# Sequential mutations in a three-helix-region minibinder against a HEAT repeat domain-containing protein

The target is a HEAT repeat domain-containing protein from Pseudomonadota.

Target sequence: MTGQGTRPEDVLPDDQDFTTIQGVRVRKGTIFAALKNIELLQSGDPELRAAALKTLRDLAPALVVLDLHRHFQCRDPEVEQLIADAAEKLEG

Starting binder design: SPISEEELNKMLEEFDGSEEGFKKILEELGKAKENTKSDKAKIILDQIDDIAKLMKKFGASKESLKEFLKMIYKELN

The two are predicted to dock like this:
Amino acid sequence: MTGQGTRPEDVLPDDQDFTTIQGVRVRKGTIFAALKNIELLQSGDPELRAAALKTLRDLAPALVVLDLHRHFQCRDPEVEQLIADAAEKLEG
Amino acid sequence: SPISEEELNKMLEEFDGSEEGFKKILEELGKAKENTKSDKAKIILDQIDDIAKLMKKFGASKESLKEFLKMIYKELN
């Protein structure tokens, strides 16, 4: 039975693709999901943007443990904030 | 066989900041993937296309991309 996720990738049963880094589960599809949601942000549709930000907030801990946040600065202030929040939480 | 630090530095000097150039260097680093204990490096090197696209969408500068590549090299060694 598929779970209740925020995205199709999160509702698929796929526990074989998880690797745990610093206590965070990183799925095989996490990078792909992040890419697709950033594309949704760029669509300009307010509803798609809101959904994408919610999903990116859920993905952010995985992006942080892969050190992607240390080498990028996203021009979107809400994306920057959700990444910063995840990084602070993992450090604290 | 994996590249040496000297070979990496040469590739970084020639690196133009393009997505294709970034992927090429990641592919060279990926030759050492099976010999590393770093789960982070393995996950990144298994998803080179998506990593390169994501870093470009995050607006990574040429210098940030070079720092990321150096970090991956350190994870492998």
């Amino acid at each position: 039975m598929t779970g209740q996720g925020t995205r199709p990738e999160d509702v698929l049963p796929d526990d074989q693709d998880f690797t745990t880094i610093q206590g965070v589960r990183v799925r095989k599809g996490t990078i792909f999901a992040a890419l697709k949601n950033i594309e949704l942000l760029q669509s300009g549709d307010p509803e798609l943007r809101a959904a994408a930000l919610k999903t990116l907030r859920d993905l952010a801990p995985a992006l942080v443990v892969l050190d992607l946040h240390r080498h990028f600065q996203c021009r979107d202030p809400e994306v920057e904030q959700l990444i910063a929040d995840a990084a602070e939480k993992l450090e604290g | 066989s994996p590249i040496s630090e000297e070979e990496l530095n040469k590739m970084l000097e020639e690196f133009d900041g393009s997505e294709e150039g970034f992927k090429k260097i990641l592919e060279e680093l990926g030759k050492a993937k099976e010999n590393t204990k770093s789960d982070k490096a393995k996950i990144i090197l298994d998803q080179i296309d998506d990593i390169a696209k994501l870093m470009k969408k995050f607006g990574a500068s040429k210098e940030s991309l070079k720092e990321f590549l150096k970090m991956i090299y350190k994870e492998l060694n």

The structures here are computed models, and the outcomes come from predicted interface quality, not from measured affinity.

## 1. Trial 1: tyrosine in place of Leu54

Tyrosine in place of Leu54, in the binder's third helix, performed about as well in silico as the starting design, which remained the best design so far. Leu54 had rested against target Ala34. The larger Tyr54 reached target Ile31, Leu35 and Leu68 instead, and the binder's Leu65 gained contact with target Phe72, while Asp39 lost its contact with target Ile21. The aromatic ring probably suited these greasy neighbours, but the added contact brought no predicted gain.

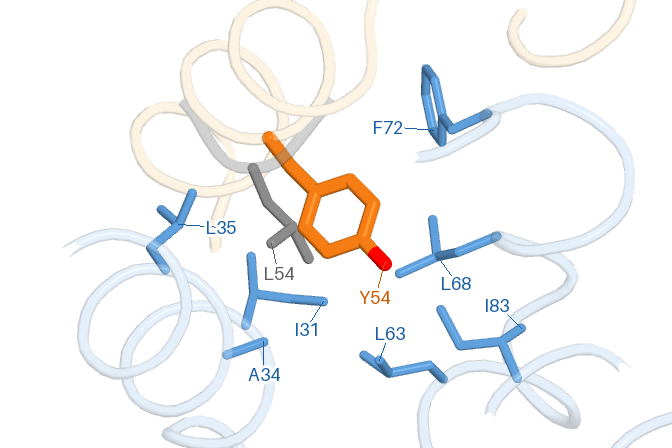
Tyrosine in place of Leu54, near target Ile31, Leu35 and Leu68; the old side chain is gray, the new one orange and the target's residues blue. The close-ups each come from a single predicted structure, whose polar contacts are dashed; the text goes by what most predictions agree on, which may be fewer bonds.

## 2. Trial 2: arginine in place of Phe58

Arginine in place of Phe58, in the loop between the binder's third and fourth helices, underperformed the best design so far in silico, and the starting design was kept. Phe58 had sat against target Ile38, Phe72 and Cys74. Arg58 kept Phe72 and Cys74, added Gln73 and formed a salt bridge with target Glu80, but lost Ile38. A likely reason is that a charged side chain is a poor substitute for an aromatic one beside hydrophobic residues, and the new salt bridge did not make up for it.

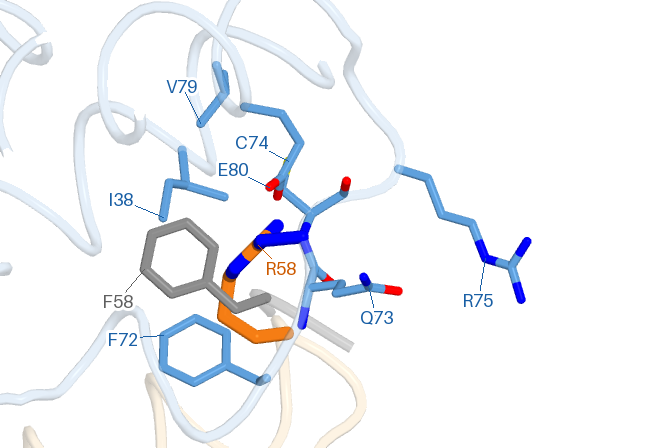
Arginine in place of Phe58, near target Phe72, Gln73, Cys74 and Glu80.

## 3. Trial 3: aspartate in place of Glu67

With aspartate in place of Glu67, in the binder's fourth helix, predicted binding was essentially unchanged, and the starting design stayed in place as the best so far. Both side chains made only marginal contact with target His71. The mutation shortened the side chain by one carbon and kept its negative charge. Elsewhere, the binder's Leu65 met target Phe72, and Glu75 no longer sat close to the like-charged target Asp67. The small role of this position probably explains the small effect.

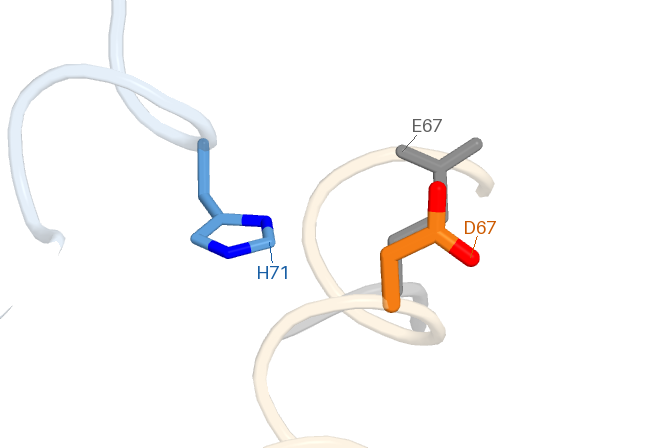
Aspartate in place of Glu67, with target His71.

## 4. Trial 4: tryptophan in place of Asp50

Tryptophan in place of Asp50, in the third helix, was expected to bind about as strongly as the best design so far, so the starting design was retained. Asp50 had lain against target Ile31 and Phe32; Trp50 kept both and added Leu35. The backbone of the binder's Phe58 also gained hydrogen bonds with the backbones of target Gln73 and Cys74, and Glu75 moved away from target Asp67. These changes look favourable, yet the prediction did not improve, and the contacts do not say why.

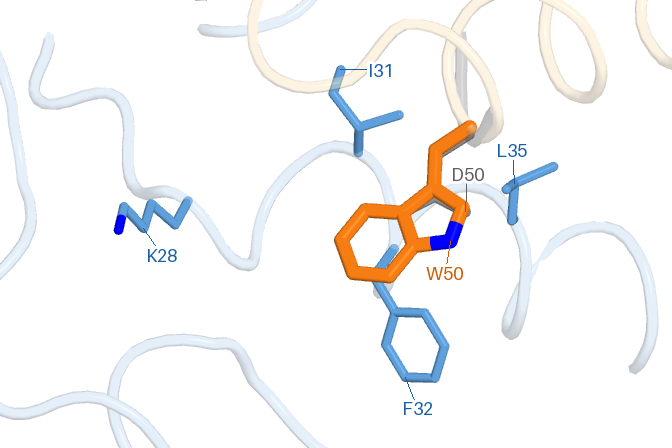
Tryptophan in place of Asp50, near target Ile31, Phe32 and Leu35.

## 5. Trial 5: glutamine in place of Glu67

Glutamine in place of Glu67 left the modelled interaction about as strong as before, and the starting design was again kept. Glutamine is close to glutamate in size but carries no charge. Like Glu67, Gln67 made only slight contact with target His71, and no other contact changed. Together with the aspartate of trial 3, this suggests that neither the charge nor the exact length of this side chain matters much here.

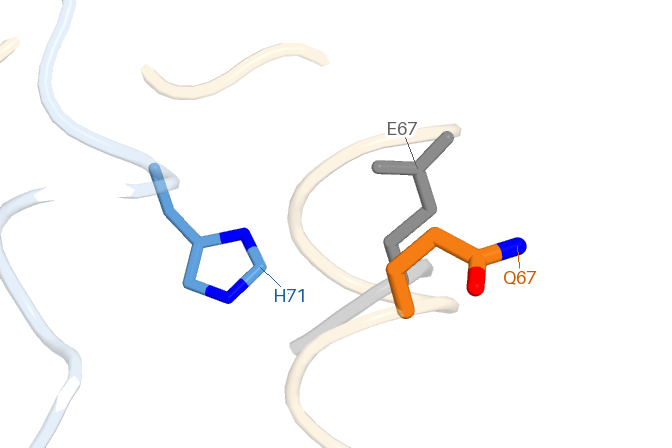
Glutamine in place of Glu67, with target His71.

## 6. Trial 6: asparagine in place of Ser64

Asparagine in place of Ser64, near the start of the fourth helix, matched the best design so far in silico without surpassing it, and the starting design was not replaced. The side chain of Ser64 had hydrogen-bonded to the backbone of target His71. Asn64 lost that bond but lay against target His71 and Phe72, and the binder's Met55 also came into contact with His71. The lost hydrogen bond was probably offset by the wider contact.

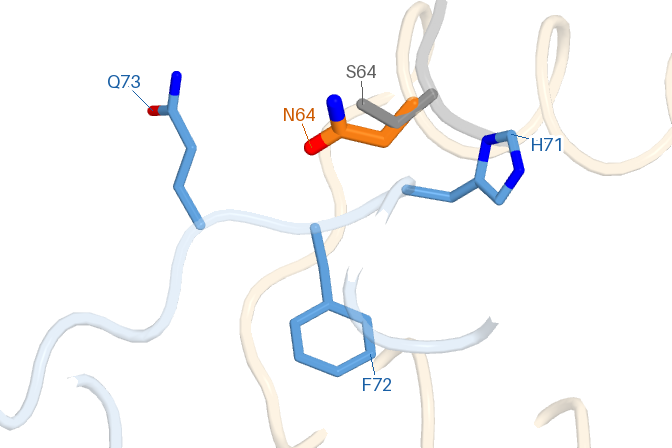
Asparagine in place of Ser64, near target His71 and Phe72.

## 7. Trial 7: asparagine in place of Leu54

Asparagine in place of Leu54 was expected to give a weaker binder than the best design so far, and the starting design was carried forward. The contact with target Ala34 was exchanged for one with target Leu35. The binder gained a hydrogen bond from the Gln47 side chain to the backbone of target Phe32, a salt bridge between Lys57 and target Glu39, and contact between Leu65 and target Phe72. It lost contacts from Asp50 to target Ile31, from Ile51 to Leu68 and from Lys53 to Leu35. A polar side chain probably fits poorly in this hydrophobic setting.

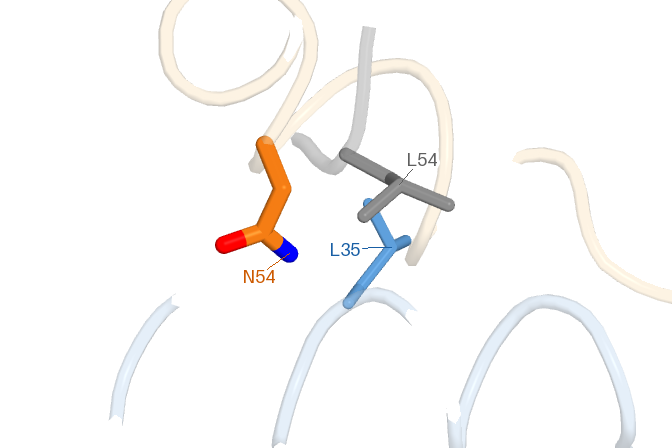
Asparagine in place of Leu54, near target Leu35, with the old binder laid onto the new pose.

## 8. Trial 8: lysine in place of Phe58

Lysine in place of Phe58 made the modelled interaction weaker, and the starting design held its place. Lys58 still touched target Ile38, Phe72 and Cys74, the same residues as Phe58. The only other change was that the binder's Glu75 no longer sat near target Asp67. Because the set of neighbours was unchanged, the kind of side chain is the likelier cause: as with the arginine of trial 2, a charged group replaced an aromatic one among largely hydrophobic residues.

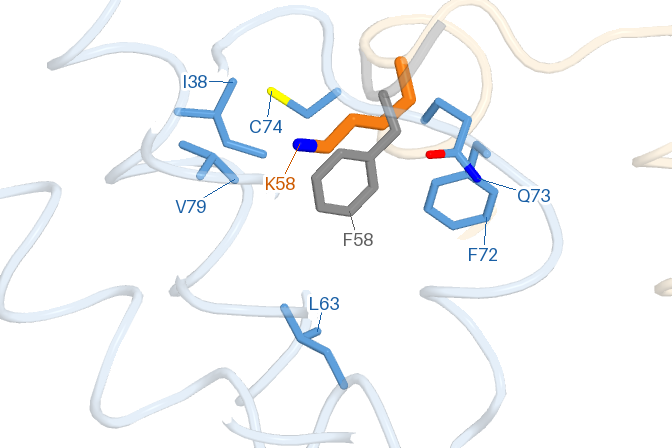
Lysine in place of Phe58, near target Ile38, Phe72 and Cys74.

## 9. Trial 9: aspartate in place of Lys53

Aspartate in place of Lys53, in the third helix, outperformed the starting design in silico and became the best design so far. Residue 53 touched target Leu35 both before and after, although its charge was reversed. Around it, the binder's Leu54 reached target Leu68, Lys57 formed a salt bridge with target Glu39, and the backbone of Gly59 hydrogen-bonded with that of target Gln73. Contacts from Asp39 to target Ile21, Ile51 to Leu68 and Met55 to Phe72 were lost. With gains and losses this mixed, the contacts do not settle the reason.

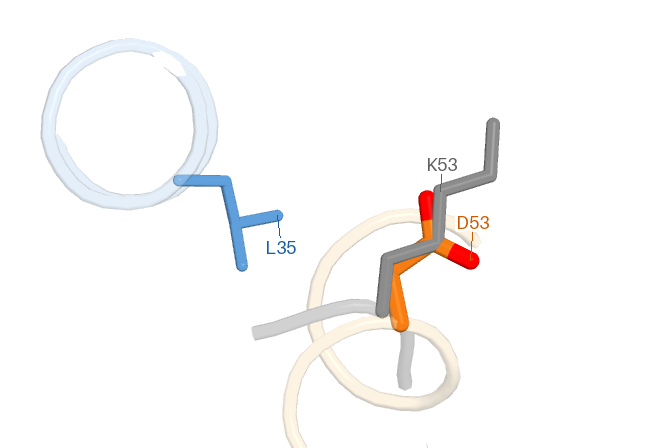
Aspartate in place of Lys53, with target Leu35.

## 10. Trial 10: phenylalanine in place of Leu54

Phenylalanine in place of Leu54, now tested alongside Asp53, gave predicted binding on a par with the best design so far, so the Asp53 design was kept. In that design Leu54 already met target Ile31, Leu35, Leu68 and Phe72. Phe54 kept all four and added target Leu63. As with the tyrosine of trial 1, an aromatic ring was accepted in this hydrophobic setting, but its extra reach brought no predicted advantage.

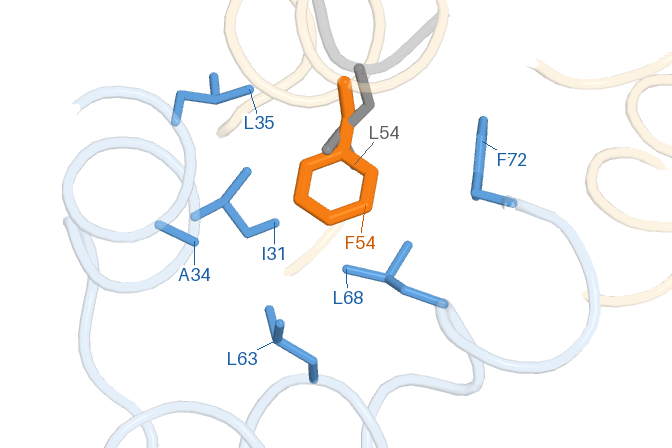
Phenylalanine in place of Leu54, near target Ile31, Leu35, Leu63, Leu68 and Phe72.

## 11. Trial 11: isoleucine in place of Asp50

Isoleucine in place of Asp50 was predicted to bind no better and no worse than the best design so far, which remained the Asp53 design. Ile50 touched target Ile31 and Phe32, just as Asp50 had, and the binder's Asp39 gained contact with target Ile21. Removing the charge might have been expected to help beside two hydrophobic residues, but neither isoleucine nor the tryptophan of trial 4 did so.

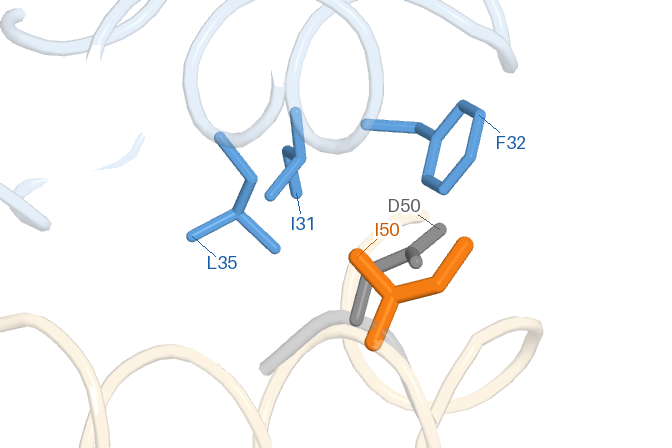
Isoleucine in place of Asp50, near target Ile31 and Phe32.

## 12. Trial 12: methionine in place of Leu54

Methionine in place of Leu54 was expected to make a stronger binder than the Asp53 design, and the design carrying both mutations became the best so far. Met54 kept target Ile31, Leu68 and Phe72 but gave up Leu35, which the binder's Phe58 now contacted. Ile51 also regained target Leu68. Methionine is hydrophobic and flexible, which may have let it fit among these residues while its neighbours kept good contacts of their own.

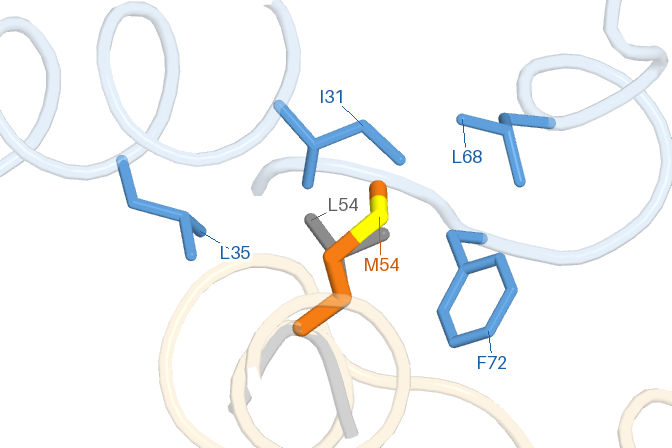
Methionine in place of Leu54, near target Ile31, Leu68 and Phe72.

## 13. Trial 13: lysine in place of Leu65

Lysine in place of Leu65, in the fourth helix, underperformed the best design so far by a wide margin in silico, and the Asp53 and Met54 design was kept. Leu65 had rested on target Phe72; Lys65 held no lasting contact with the target. The binder's Phe22 also lost Phe72, Met54 lost target Leu68, and the Gln47 side chain lost its hydrogen bond to the backbone of target Gly29. Met55 did gain Phe72. The likeliest cause is the replacement of a hydrophobic side chain by a charged one beside an aromatic residue.

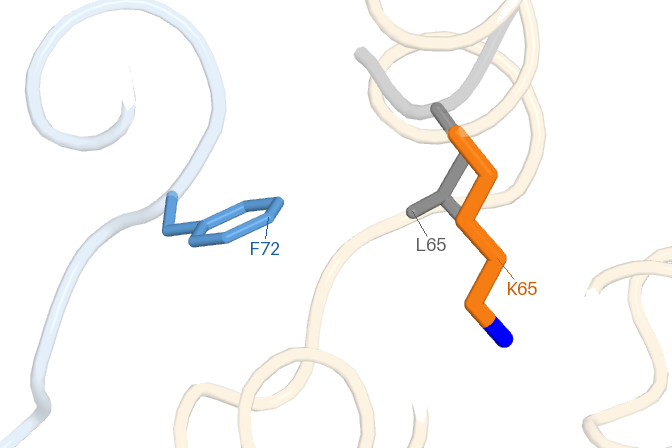
Lysine in place of Leu65, with target Phe72.

## 14. Trial 14: phenylalanine in place of Ile43

Phenylalanine in place of Ile43, in the third helix, produced no real change in predicted binding, and the Asp53 and Met54 design stayed the best so far. Ile43 had touched target Thr19 and Leu66; Phe43 kept Leu66, lost Thr19 and met target Val26 and Arg27. Nearby, Asp39 lost a hydrogen bond to target Thr19, and Gln47 lost its contact with target Lys28 and its hydrogen bond to the backbone of Gly29. The new contacts of the larger side chain probably balanced these losses.

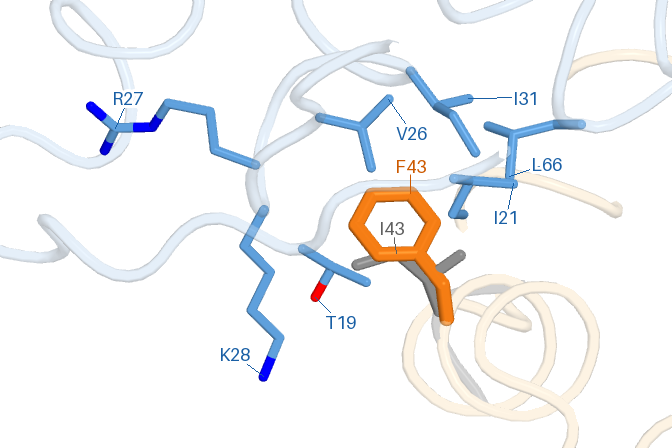
Phenylalanine in place of Ile43, near target Thr19, Val26, Arg27 and Leu66.

## 15. Trial 15: glutamate in place of Asp46

Glutamate in place of Asp46, in the third helix, performed at the same level as the best design so far, so the Asp53 and Met54 design was retained. Both side chains came only marginally near target Lys28, and no other contact changed. The mutation lengthened the side chain while keeping its negative charge. At a position with so little contact, a small effect is unsurprising.

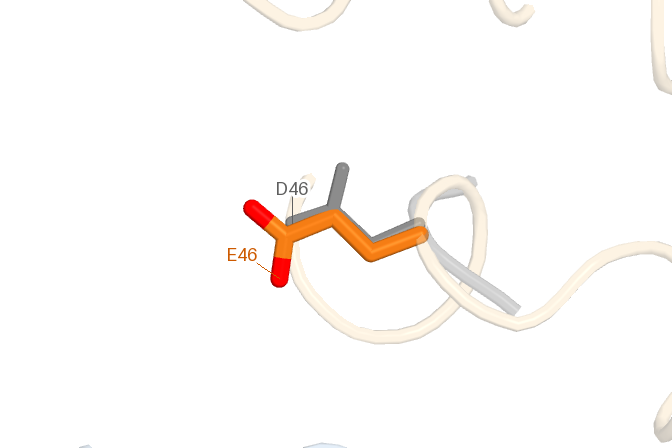
Glutamate in place of Asp46, with no target residue close enough to be drawn.

## 16. Trial 16: isoleucine in place of Gly59

Isoleucine in place of Gly59, in the loop before the fourth helix, gave stronger predicted binding and became part of the best design so far, joining Asp53 and Met54. The backbone hydrogen bond with target Gln73 was kept, and the new side chain lay against target Arg75. Lys57 exchanged its salt bridge with target Glu39 for a hydrogen bond to Gln42, while Ile43 lost target Leu66 and Asp53 lost Leu35. The gain may reflect the contact with Arg75, which glycine, having no side chain, could not offer.

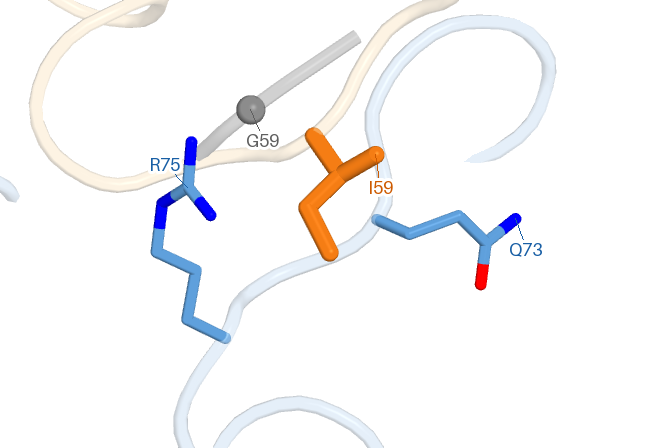
Isoleucine in place of Gly59, near target Gln73 and Arg75.

## 17. Trial 17: phenylalanine in place of Ile43

Phenylalanine in place of Ile43, repeated alongside Ile59, was again predicted to be neither a stronger nor a weaker binder, and the design with Asp53, Met54 and Ile59 was kept. Phe43 held target Val26, Arg27 and Lys28, lost Thr19 and gained Leu66. Lys40 reached target Ile21, and Lys57 regained its salt bridge with Glu39 but lost its hydrogen bond to Gln42; Gln47 lost Lys28. As in trial 14, gains and losses appeared to cancel.

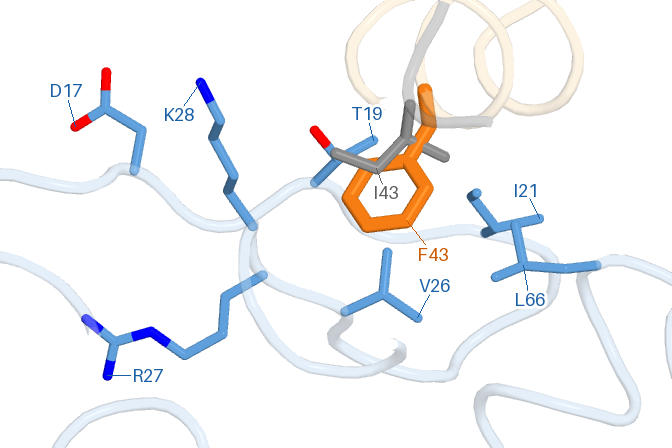
Phenylalanine in place of Ile43, near target Val26, Arg27, Lys28 and Leu66.

## The final design

The overall best design carried three mutations: aspartate in place of Lys53, methionine in place of Leu54 and isoleucine in place of Gly59. It was predicted to be a far stronger binder than the starting design.

Final binder design: SPISEEELNKMLEEFDGSEEGFKKILEELGKAKENTKSDKAKIILDQIDDIADMMKKFIASKESLKEFLKMIYKELN

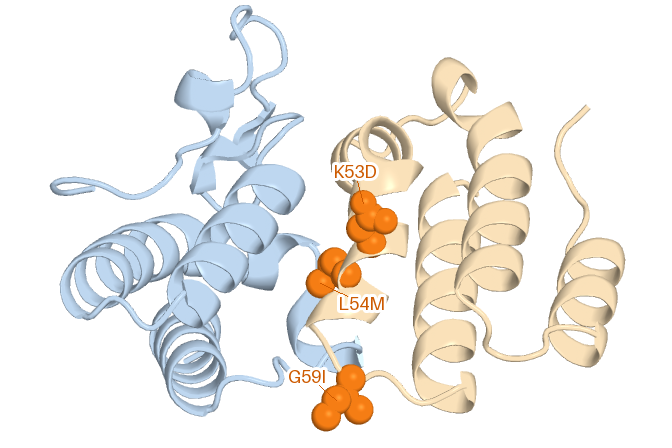
The whole final complex, with the target pale blue, the binder pale orange and the side chains that differ from the start shown as orange spheres.

## What this target wants from a binder

The predictions favor a hydrophobic third helix laid against target Ile31, Leu35, Leu66 and Leu68, with the following loop and fourth helix closing around target Phe72. Position 54 is central: methionine was favored, leucine, tyrosine and phenylalanine were workable, and asparagine was disfavored. Position 58 should stay aromatic, since arginine and lysine both weakened the prediction, even where contacts were kept or a salt bridge was gained. Position 65 should stay hydrophobic; lysine there brought the largest predicted loss.

In the loop, isoleucine at position 59 was favored over glycine, probably through target Arg75. At position 53, aspartate was favored over lysine, though the contacts leave the reason open. Position 43 accepted either isoleucine or phenylalanine, and position 50 accepted aspartate, tryptophan or isoleucine, so added bulk there is not a dependable route to improvement. Conservative changes at positions 46, 64 and 67 made little difference.

Other parts of the final interface were never mutated: Lys40, with its salt bridge to target Asp67, and Ile44, Ile51 and Phe68, with their hydrophobic contacts. Keeping them is sensible, but their importance is untested. Above all, the predictions advise against placing a charged or polar side chain where the binder meets the target's hydrophobic core contacts, especially around Phe72.